Mutating a minibinder against a glycosyl transferase family 1 protein

The target is a glycosyl transferase family 1 domain-containing protein from Enterobacteriaceae.

Target sequence: MAFIGRIRPRSGLEELLKASSIVKTKFPELTVEIIGSGEEPYIKTLKVEYPFANFIGGLYNQEDIISATKGCPIGVYGGDAGLSTVHYMSLGLAAIVHNDLLNHMGPEPSYVRDGYNGILFERNNINDLADKICLLFGNEELTYNLRKNALKTFKELSSPSMAEKLLDIIFNKEVK

Starting binder sequence: MEEISYIVDIFPREENGKKEWVLKIIEIKNGEEKEVELPFDPREQALKFNESTYRFELKPDGELYPLD

Computed backbone of the complex, before any changes:
């Protein structure tokens, strides 16, 4: 599974790694690919405590990100998410984000529809996060459908453009 | 003829114990500014953000430029 984003406490990477430790008791072959950068002392602490995690560092071109996430079925955020939600969908990853949709870093986690294109877990509940990861690794058909629908969601978000959608909002809402 | 641009800001706000996303728009036309705030429902408006920023200028060329 993959995490793509800034590495800071609000991103909930530590919470994700705690959940991953639980998941590994049932799925020992679990790999955790971590793409992003942050404060080096914080990252070093996580590397020591969670040696199974693969800290890749920041990747800035699409080809490197695709290569690093190859074979990953899911993209996960243990904390408050934003743009990474849509980034997971663009890569054909099922997104797992917390269910407190109004308290994320951005509006993008609201594009996750539980059981359709991703899975929601209870915010700050490490055991629930682990259960949802185990659910997907234990059910290939569900995971395949979530991934297919995640990519479909990304395609629907991409057209019309954000600028065009904003203009439609501006003109339609101002006519009240 | 006339150049119209918009400053767009999308942010969360809590009001009367309710949290909501807000879409704030400032229309700039001939040096005059007109401001409006609209409720924003991410699932209905389905905006695709390309940056981890939620404040933009929509310039007359029809393109978005991040502000910040």
């Amino acid at each position: 599974m993959a995490f793509i984003g800034r590495i800071r406490p609000r991103s909930g990477l530590e919470e994700l790694l705690k959940a991953s430790s639980i998941v590994k008791t049932k799925f020992p072959e679990l790999t955790v690919e971590i793409i992003g950068s942050g404060e080096e002392p914080y990252i070093k602490t996580l590397k020591v405590e969670y040696p199974f995690a693969n800290f890749i560092g920041g990747l800035y071109n699409q080809e490197d990100i695709i290569s690093a996430t190859k074979g990953c079925p899911i993209g996960v955020y243990g904390g408050d998410a934003g743009l990474s939600t849509v980034h997971y969908m663009s890569l054909g990853l099922a997104a797992i984000v917390h269910n407190d949709l109004l308290n994320h870093m951005g509006p993008e986690p609201s594009y996750v529809r539980d059981g359709y294109n991703g899975i929601l877990f209870e915010r700050n509940n490490i055991n629930d996060l682990a259960d949802k990861i185990c659910l997907l690794f234990g059910n290939e058909e569900l995971t395949y459908n979530l991934r297919k629908n995640a990519l479909k969601t990304f395609k629907e978000l991409s057209s019309p453009s954000m600028a065009e959608k904003l203009l439609d909002i501006i003109f339609n809402k101002e006519v009240k | 003829m006339e150049e119209i641009s918009y400053i767009v800001d999308i942010f969360p706000r809590e009001e009367n114990g309710k949290k909501e996303w807000v879409l704030k728009i400032i229309e700039i036309k001939n040096g005059e500014e007109k401001e409006v705030e609209l409720p924003f429902d991410p699932r209905e408006q389905a905006l695709k953000f390309n940056e981890s920023t939620y404040r933009f200028e929509l310039k007359p060329d029809g393109e978005l430029y991040p502000l910040d």

All structures here are computer models, and every effect on binding is predicted from them rather than measured.

Candidate 1. The starting binder, which serves as the first parent sequence, receives L23R/P42S/E51S and is predicted to bind much more weakly. In the parent, strand residue L23 lies against target L166 and I169, loop residue P42 rests on target P107, S110 and Y111, and E51 only grazes target L83. The candidate cannot be placed reliably on the target, so its contacts are unknown. A charge among hydrophobic side chains and a loop loosened by losing proline are both plausible causes.

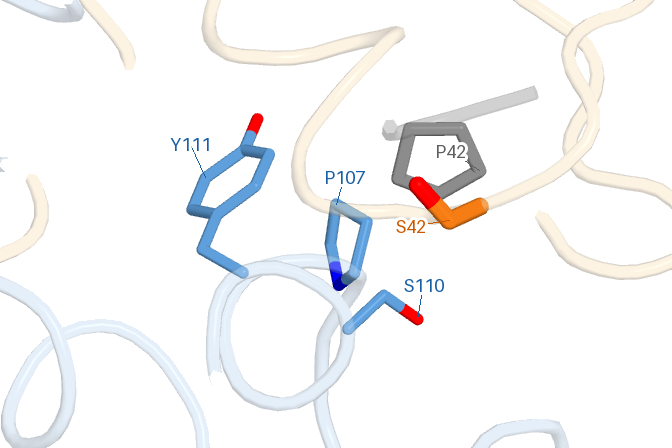
P42S is overlaid on the parent's pose near target P107, S110 and Y111, with the old side chain gray, the new one orange and target residues blue. These views use one predicted model apiece and draw its polar contacts as dashes; the description keeps to bonds found in a majority of the models.

Candidate 2. Q45L/E51I/Y54K, all in binder loops, gives a large predicted loss. The parent's Y54 covers target G106, P107 and E108 and hydrogen-bonds to E108, while its Q45 touches target I169. No dependable binding arrangement emerges for the candidate. Lysine could in principle pair with a glutamate, but it lacks the flat ring that probably suits this surface.

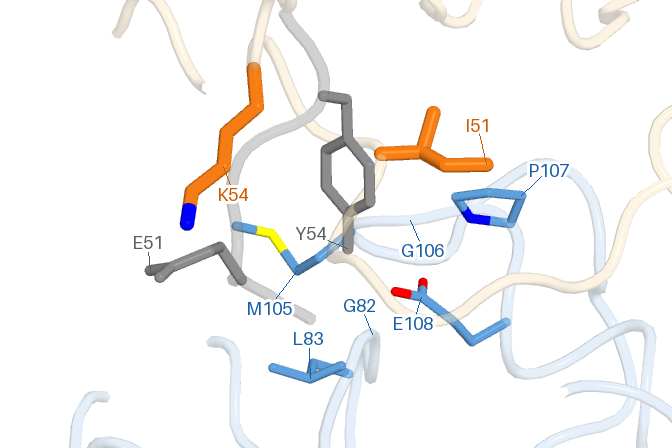
Y54K and E51I are superimposed on the parent's pose beside target L83, G106, P107 and E108.

Candidate 3. With R43A/K48L/L64F, predicted binding is weaker. Binder R43 normally hydrogen-bonds to the backbone of target S110 and V112, which an alanine side chain cannot do. Binder K48 lies along target F154, L157 and S158, and binder L64 fits against target M162, A163 and L166. The modelled placement of the candidate is too uncertain to show which mutation is responsible.

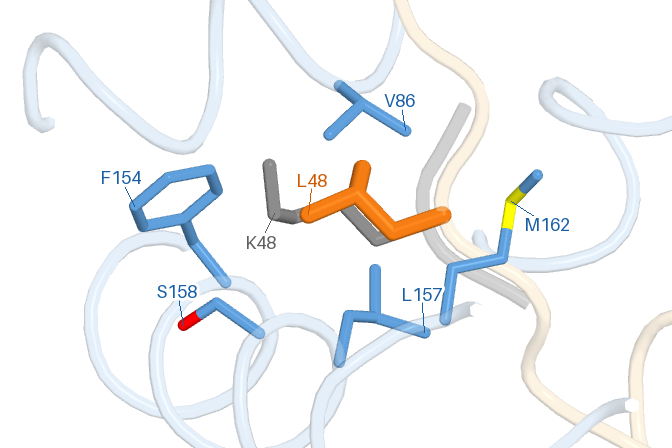
K48L is shown with target V86, F154, L157, S158 and M162.

Candidate 4. L38D/L47E/E51T makes predicted affinity decrease sharply. In the parent sequence, L47 nestles among target M162, K165 and L166, its backbone hydrogen-bonded to target Y111, and L38 leans on target K173. The new complex is unreliable, but a reasonable inference is that glutamate at position 47 sacrifices hydrophobic contact that a nearby lysine cannot make up for.

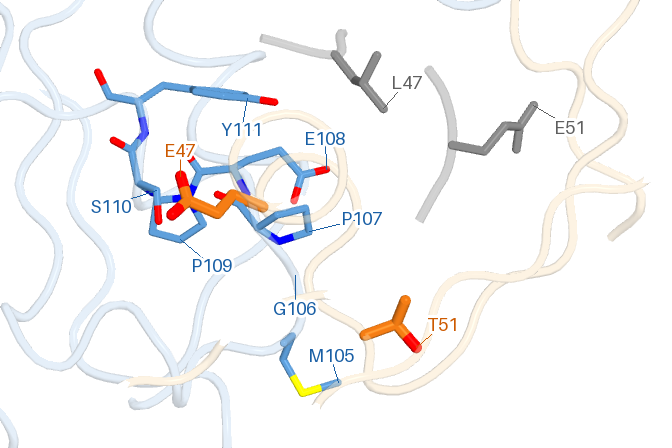
L47E and E51T are placed on the parent's pose alongside the target stretch from M105 to Y111.

Candidate 5. The Y6N/Y54K/L64I binder is predicted to bind far more weakly. It gives up the ring of Y6, which meets target I170, and the ring of Y54, which meets target G106 through E108, and its position on the target is unresolved. Both candidates carrying Y54K have fared poorly, which casts suspicion on that mutation without isolating it. The parent sequence is still the starting one.

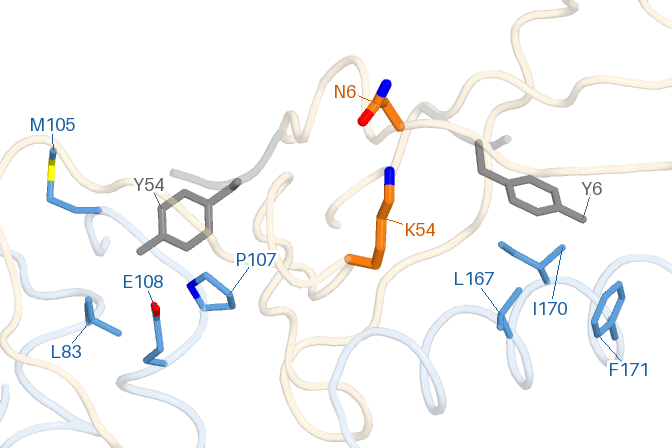
Y54K and Y6N are overlaid on the parent's pose with target residues including P107, E108 and I170.

Candidate 6. P12K/L47F/E51N produces a predicted gain. Binder P12, on the first strand, has no lasting target contact, whereas K12 hydrogen-bonds to the backbone of target L102 and H104, despite lying near the like-charged target R10. Binder F47 keeps the leucine's contacts and extends to target I169, suggesting room for a larger hydrophobic group. Binder N51 still only brushes target L83. Elsewhere, binder R43 gains contacts with target L101 and R113, and binder A46 with target Y111, while binder L23 and F40 lose touch with target I169 and P107, respectively. K12 and F47 may both contribute, and this candidate becomes the parent sequence.

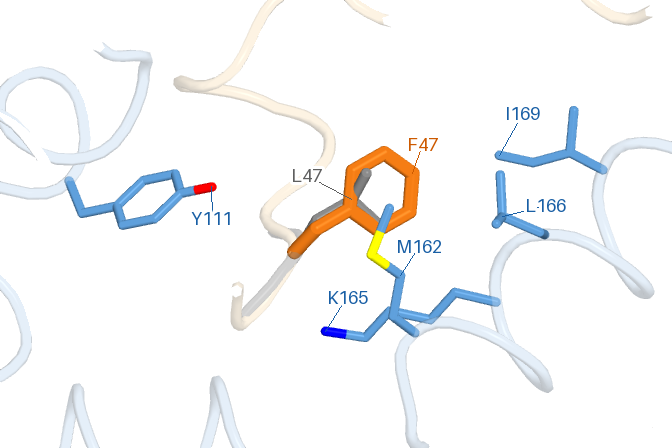
L47F appears among target Y111, M162, K165, L166 and I169.

Candidate 7. After E14I/V36T/K48L, predicted affinity increases. Strand positions 14 and 36 make no persistent contact with the target before or after. Binder L48 retains the lysine's contacts with target F154, L157 and S158 and adds V86, so an uncharged side chain seems to suit this largely nonpolar patch. K48L was also in candidate 3, where its companions or the different parent may have masked a benefit. The contacts just gained by binder R43 and A46 disappear, and binder F40 returns to target P107. All three mutations are carried forward.

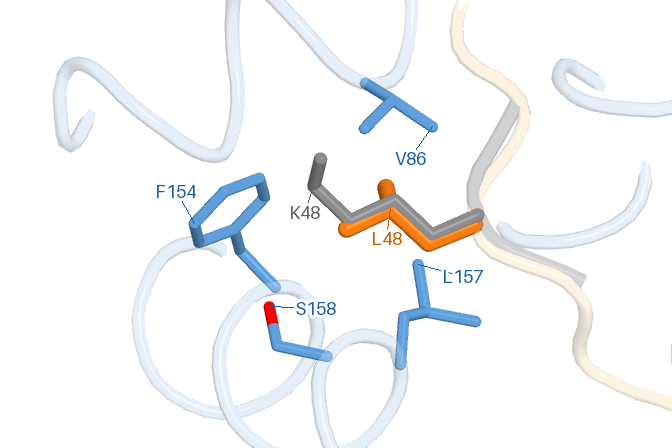
K48L is drawn against target V86, F154, L157 and S158.

Candidate 8. A46P/S52D/F56Y is predicted to bind more tightly. Binder P46 preserves the backbone hydrogen bond to target K165 and adds contact with target Y111 and L157; its ring may also stiffen the loop. Where binder S52 only skims target L83, D52 forms a salt bridge with target R6. Binder Y56, on the fourth strand, sits on target M162 as the phenylalanine did, and binder F40 again leaves target P107. The new loop contacts are the likeliest explanation, although their effects cannot be separated. This is the new parent sequence.

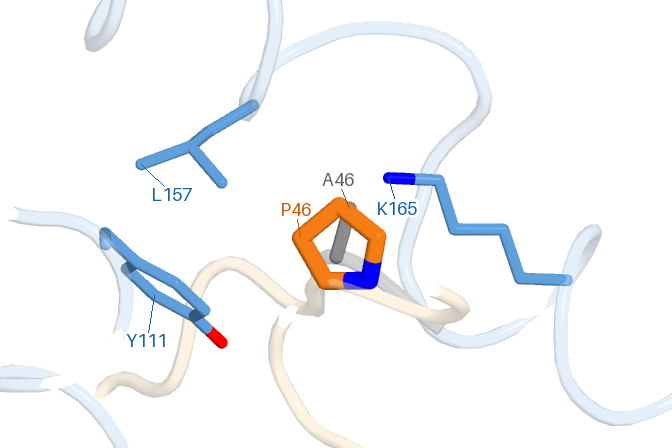
A46P is shown next to target Y111, L157 and K165.

Candidate 9. N30D/Q45K/L64I brings a predicted loss. Binder position 30 has no steady target contact in either form, and K45 makes only glancing contact with target I169, against which the glutamine rested. On the fifth strand, binder I64 keeps target M162 and A163 but loses L166. Isoleucine branches closer to the backbone than leucine, so shape may matter here as well as hydrophobicity. The parent is retained.

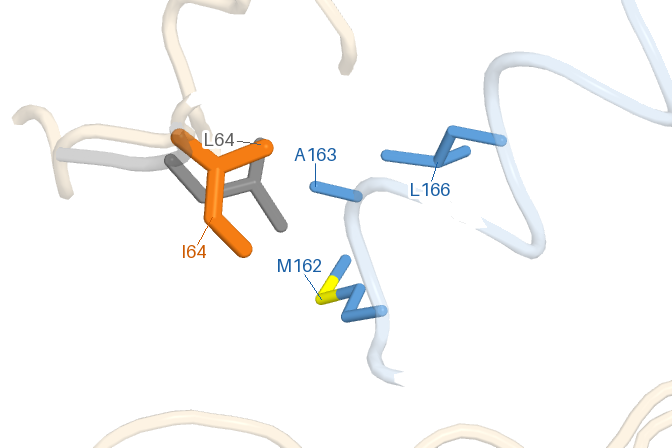
L64I is pictured with target M162, A163 and L166.

Candidate 10. For L48I/N51H/Y54W, predicted binding is much weaker. Binder I48 meets the same target residues as leucine, and H51 remains at the fringe of target L83. Binder W54 reproduces the tyrosine's contacts, including a hydrogen bond to target E108. The contacts do not explain this loss, and the mutations are dropped.

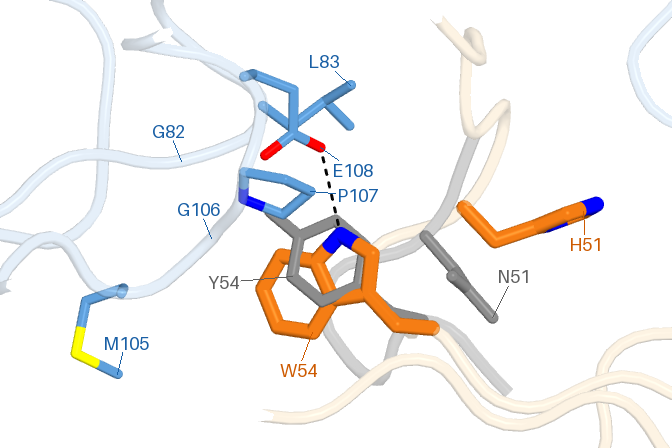
Y54W and N51H are displayed with target G82, L83 and M105 through E108.

Candidate 11. With P42S/N51I/Y56M, predicted affinity decreases steeply. Binder P42 presses against target P107 and S110, whereas S42 hydrogen-bonds to the backbone of target P107 and touches target Y111. The neighboring binder R43 loses contact with target R113. Binder I51 stays peripheral, and M56 still meets target M162. As in candidate 1, losing proline may loosen the loop, though removing the ring at position 56 could also be costly. The parent sequence stands.

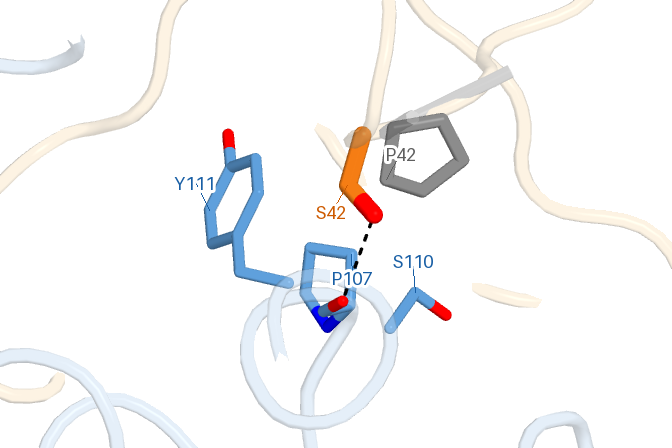
P42S is seen beside target P107, S110 and Y111.

Candidate 12. Y6D/Q45E/L48M leads to a large predicted loss. Binder D6 scarcely reaches target I170, and binder E45 no longer holds target I169, while M48 keeps all of the leucine's partners. The acidic side chains are the more likely cause, since carboxylates favor water over a pair of isoleucines. None of these mutations is kept.

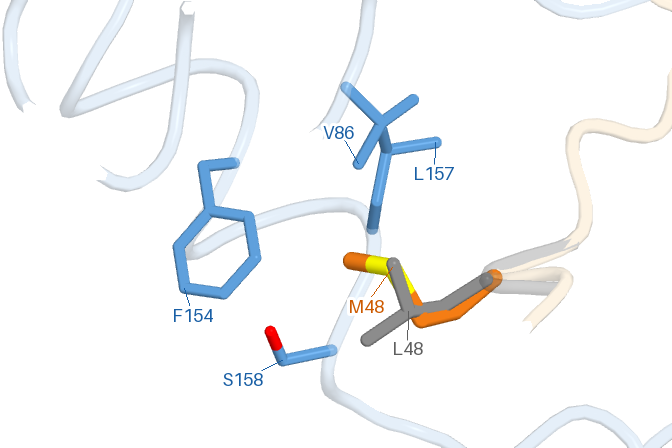
L48M is shown facing target V86, F154, L157 and S158.

Candidate 13. The K12L/K19N/L48K binder is predicted to bind more weakly. Its L12 touches target L102 but cannot make the lysine's hydrogen bonds to the target backbone. Its N19 trades contact and a hydrogen bond with target N103 for a bond to the backbone of target L102. Restoring lysine at binder position 48 forfeits target V86. The result fits the readings of candidates 6 and 7, and the parent is unchanged.

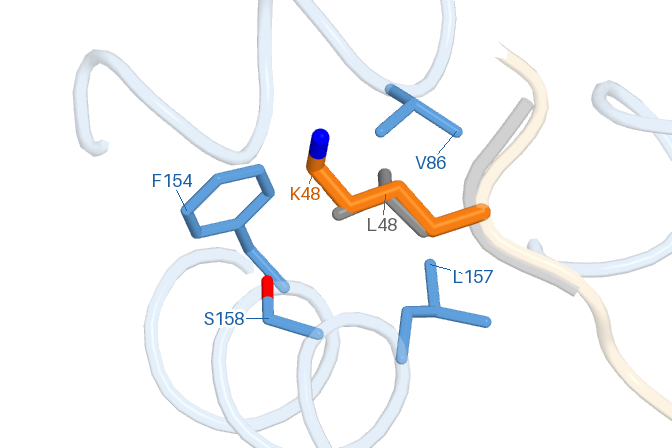
L48K appears with target V86, F154, L157 and S158.

Candidate 14. L38F/N51D/D52E makes predicted binding weaker. Binder F38, on the third strand, reaches target I169 as well as K173, and binder D51 remains marginal. However, binder E52 loses the salt bridge to target R6, and binder L48 slips off target V86. Glutamate has aspartate's charge, so its extra length may be what spoils the pairing. This candidate is set aside.

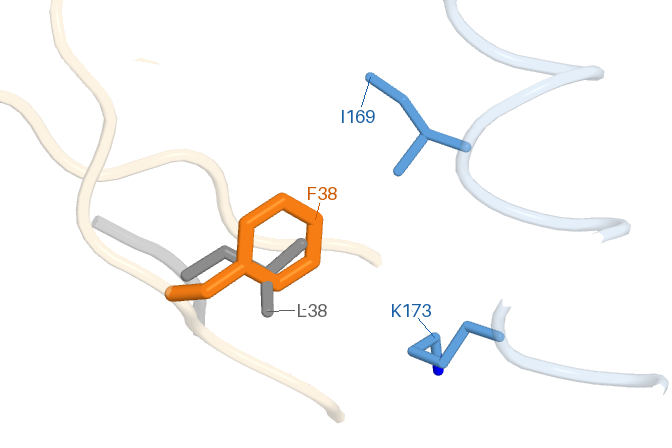
L38F is drawn near target I169 and K173.

Candidate 15. On introducing K19Y/N50R/L64E, predicted affinity decreases greatly. Binder Y19 still lies against target L102 and N103 but loses the hydrogen bond to N103, and binder R50 finds no lasting partner. Binder E64 loses target L166 and hardly meets M162 or A163, probably because a charge is poorly suited to this nonpolar helix face. New contacts from binder L58 to target A163 and L166 are evidently not enough to compensate.

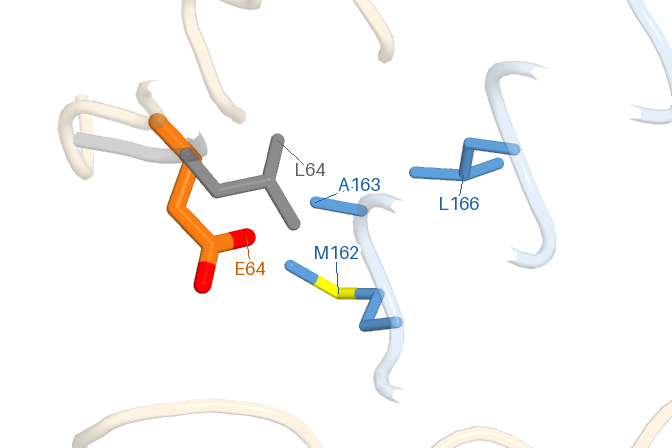
L64E is shown alongside target M162, A163 and L166.

The best design overall is candidate 8, which carries P12K/E14I/V36T/A46P/L47F/K48L/E51N/S52D/F56Y and is predicted to bind much more tightly than the starting binder, with a confidently modelled interface.

Final binder sequence: MEEISYIVDIFKRIENGKKEWVLKIIEIKNGEEKETELPFDPREQPFLFNNDTYRYELKPDGELYPLD

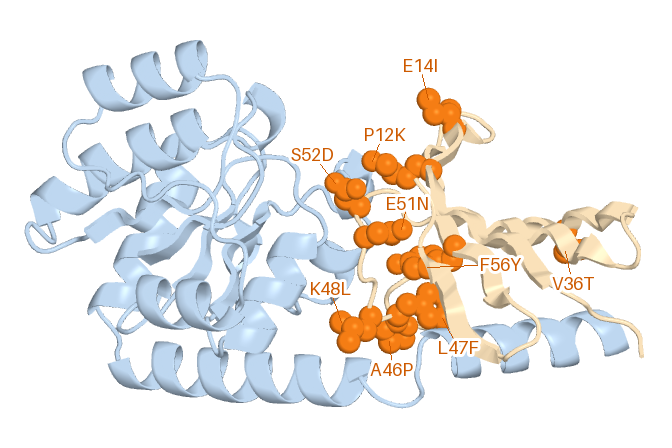
The whole final complex has the target in pale blue and the binder in pale orange, with side chains that differ from the start as orange spheres.

The predictions favor a binder that covers the target's helical surface from M162 to I170 with hydrophobic or aromatic side chains. Binder Y6, V8, L23, I25, Y56, L58 and L64 supply these from the strands, and F47 from a loop. In that loop, the favored design has prolines at 42 and 46, and leucine at 48 facing target V86, F154 and L157. The rings of binder W21, F49 and Y54 gather around target P107, with the tyrosine also hydrogen-bonding to target E108.

Around this core, the models favor polar side chains of suitable reach: binder K12 for the backbone of target L102 and H104, K19 for target N103, R43 for the backbone of target S110 and V112, and D52 for target R6. They argue against charges at binder positions 6, 23, 45, 47, 54 and 64, against serine at 42, and against assuming that similar residues are interchangeable, as in L64I, D52E or Y54W. Because every candidate combines mutations, these preferences are inferences rather than isolated effects.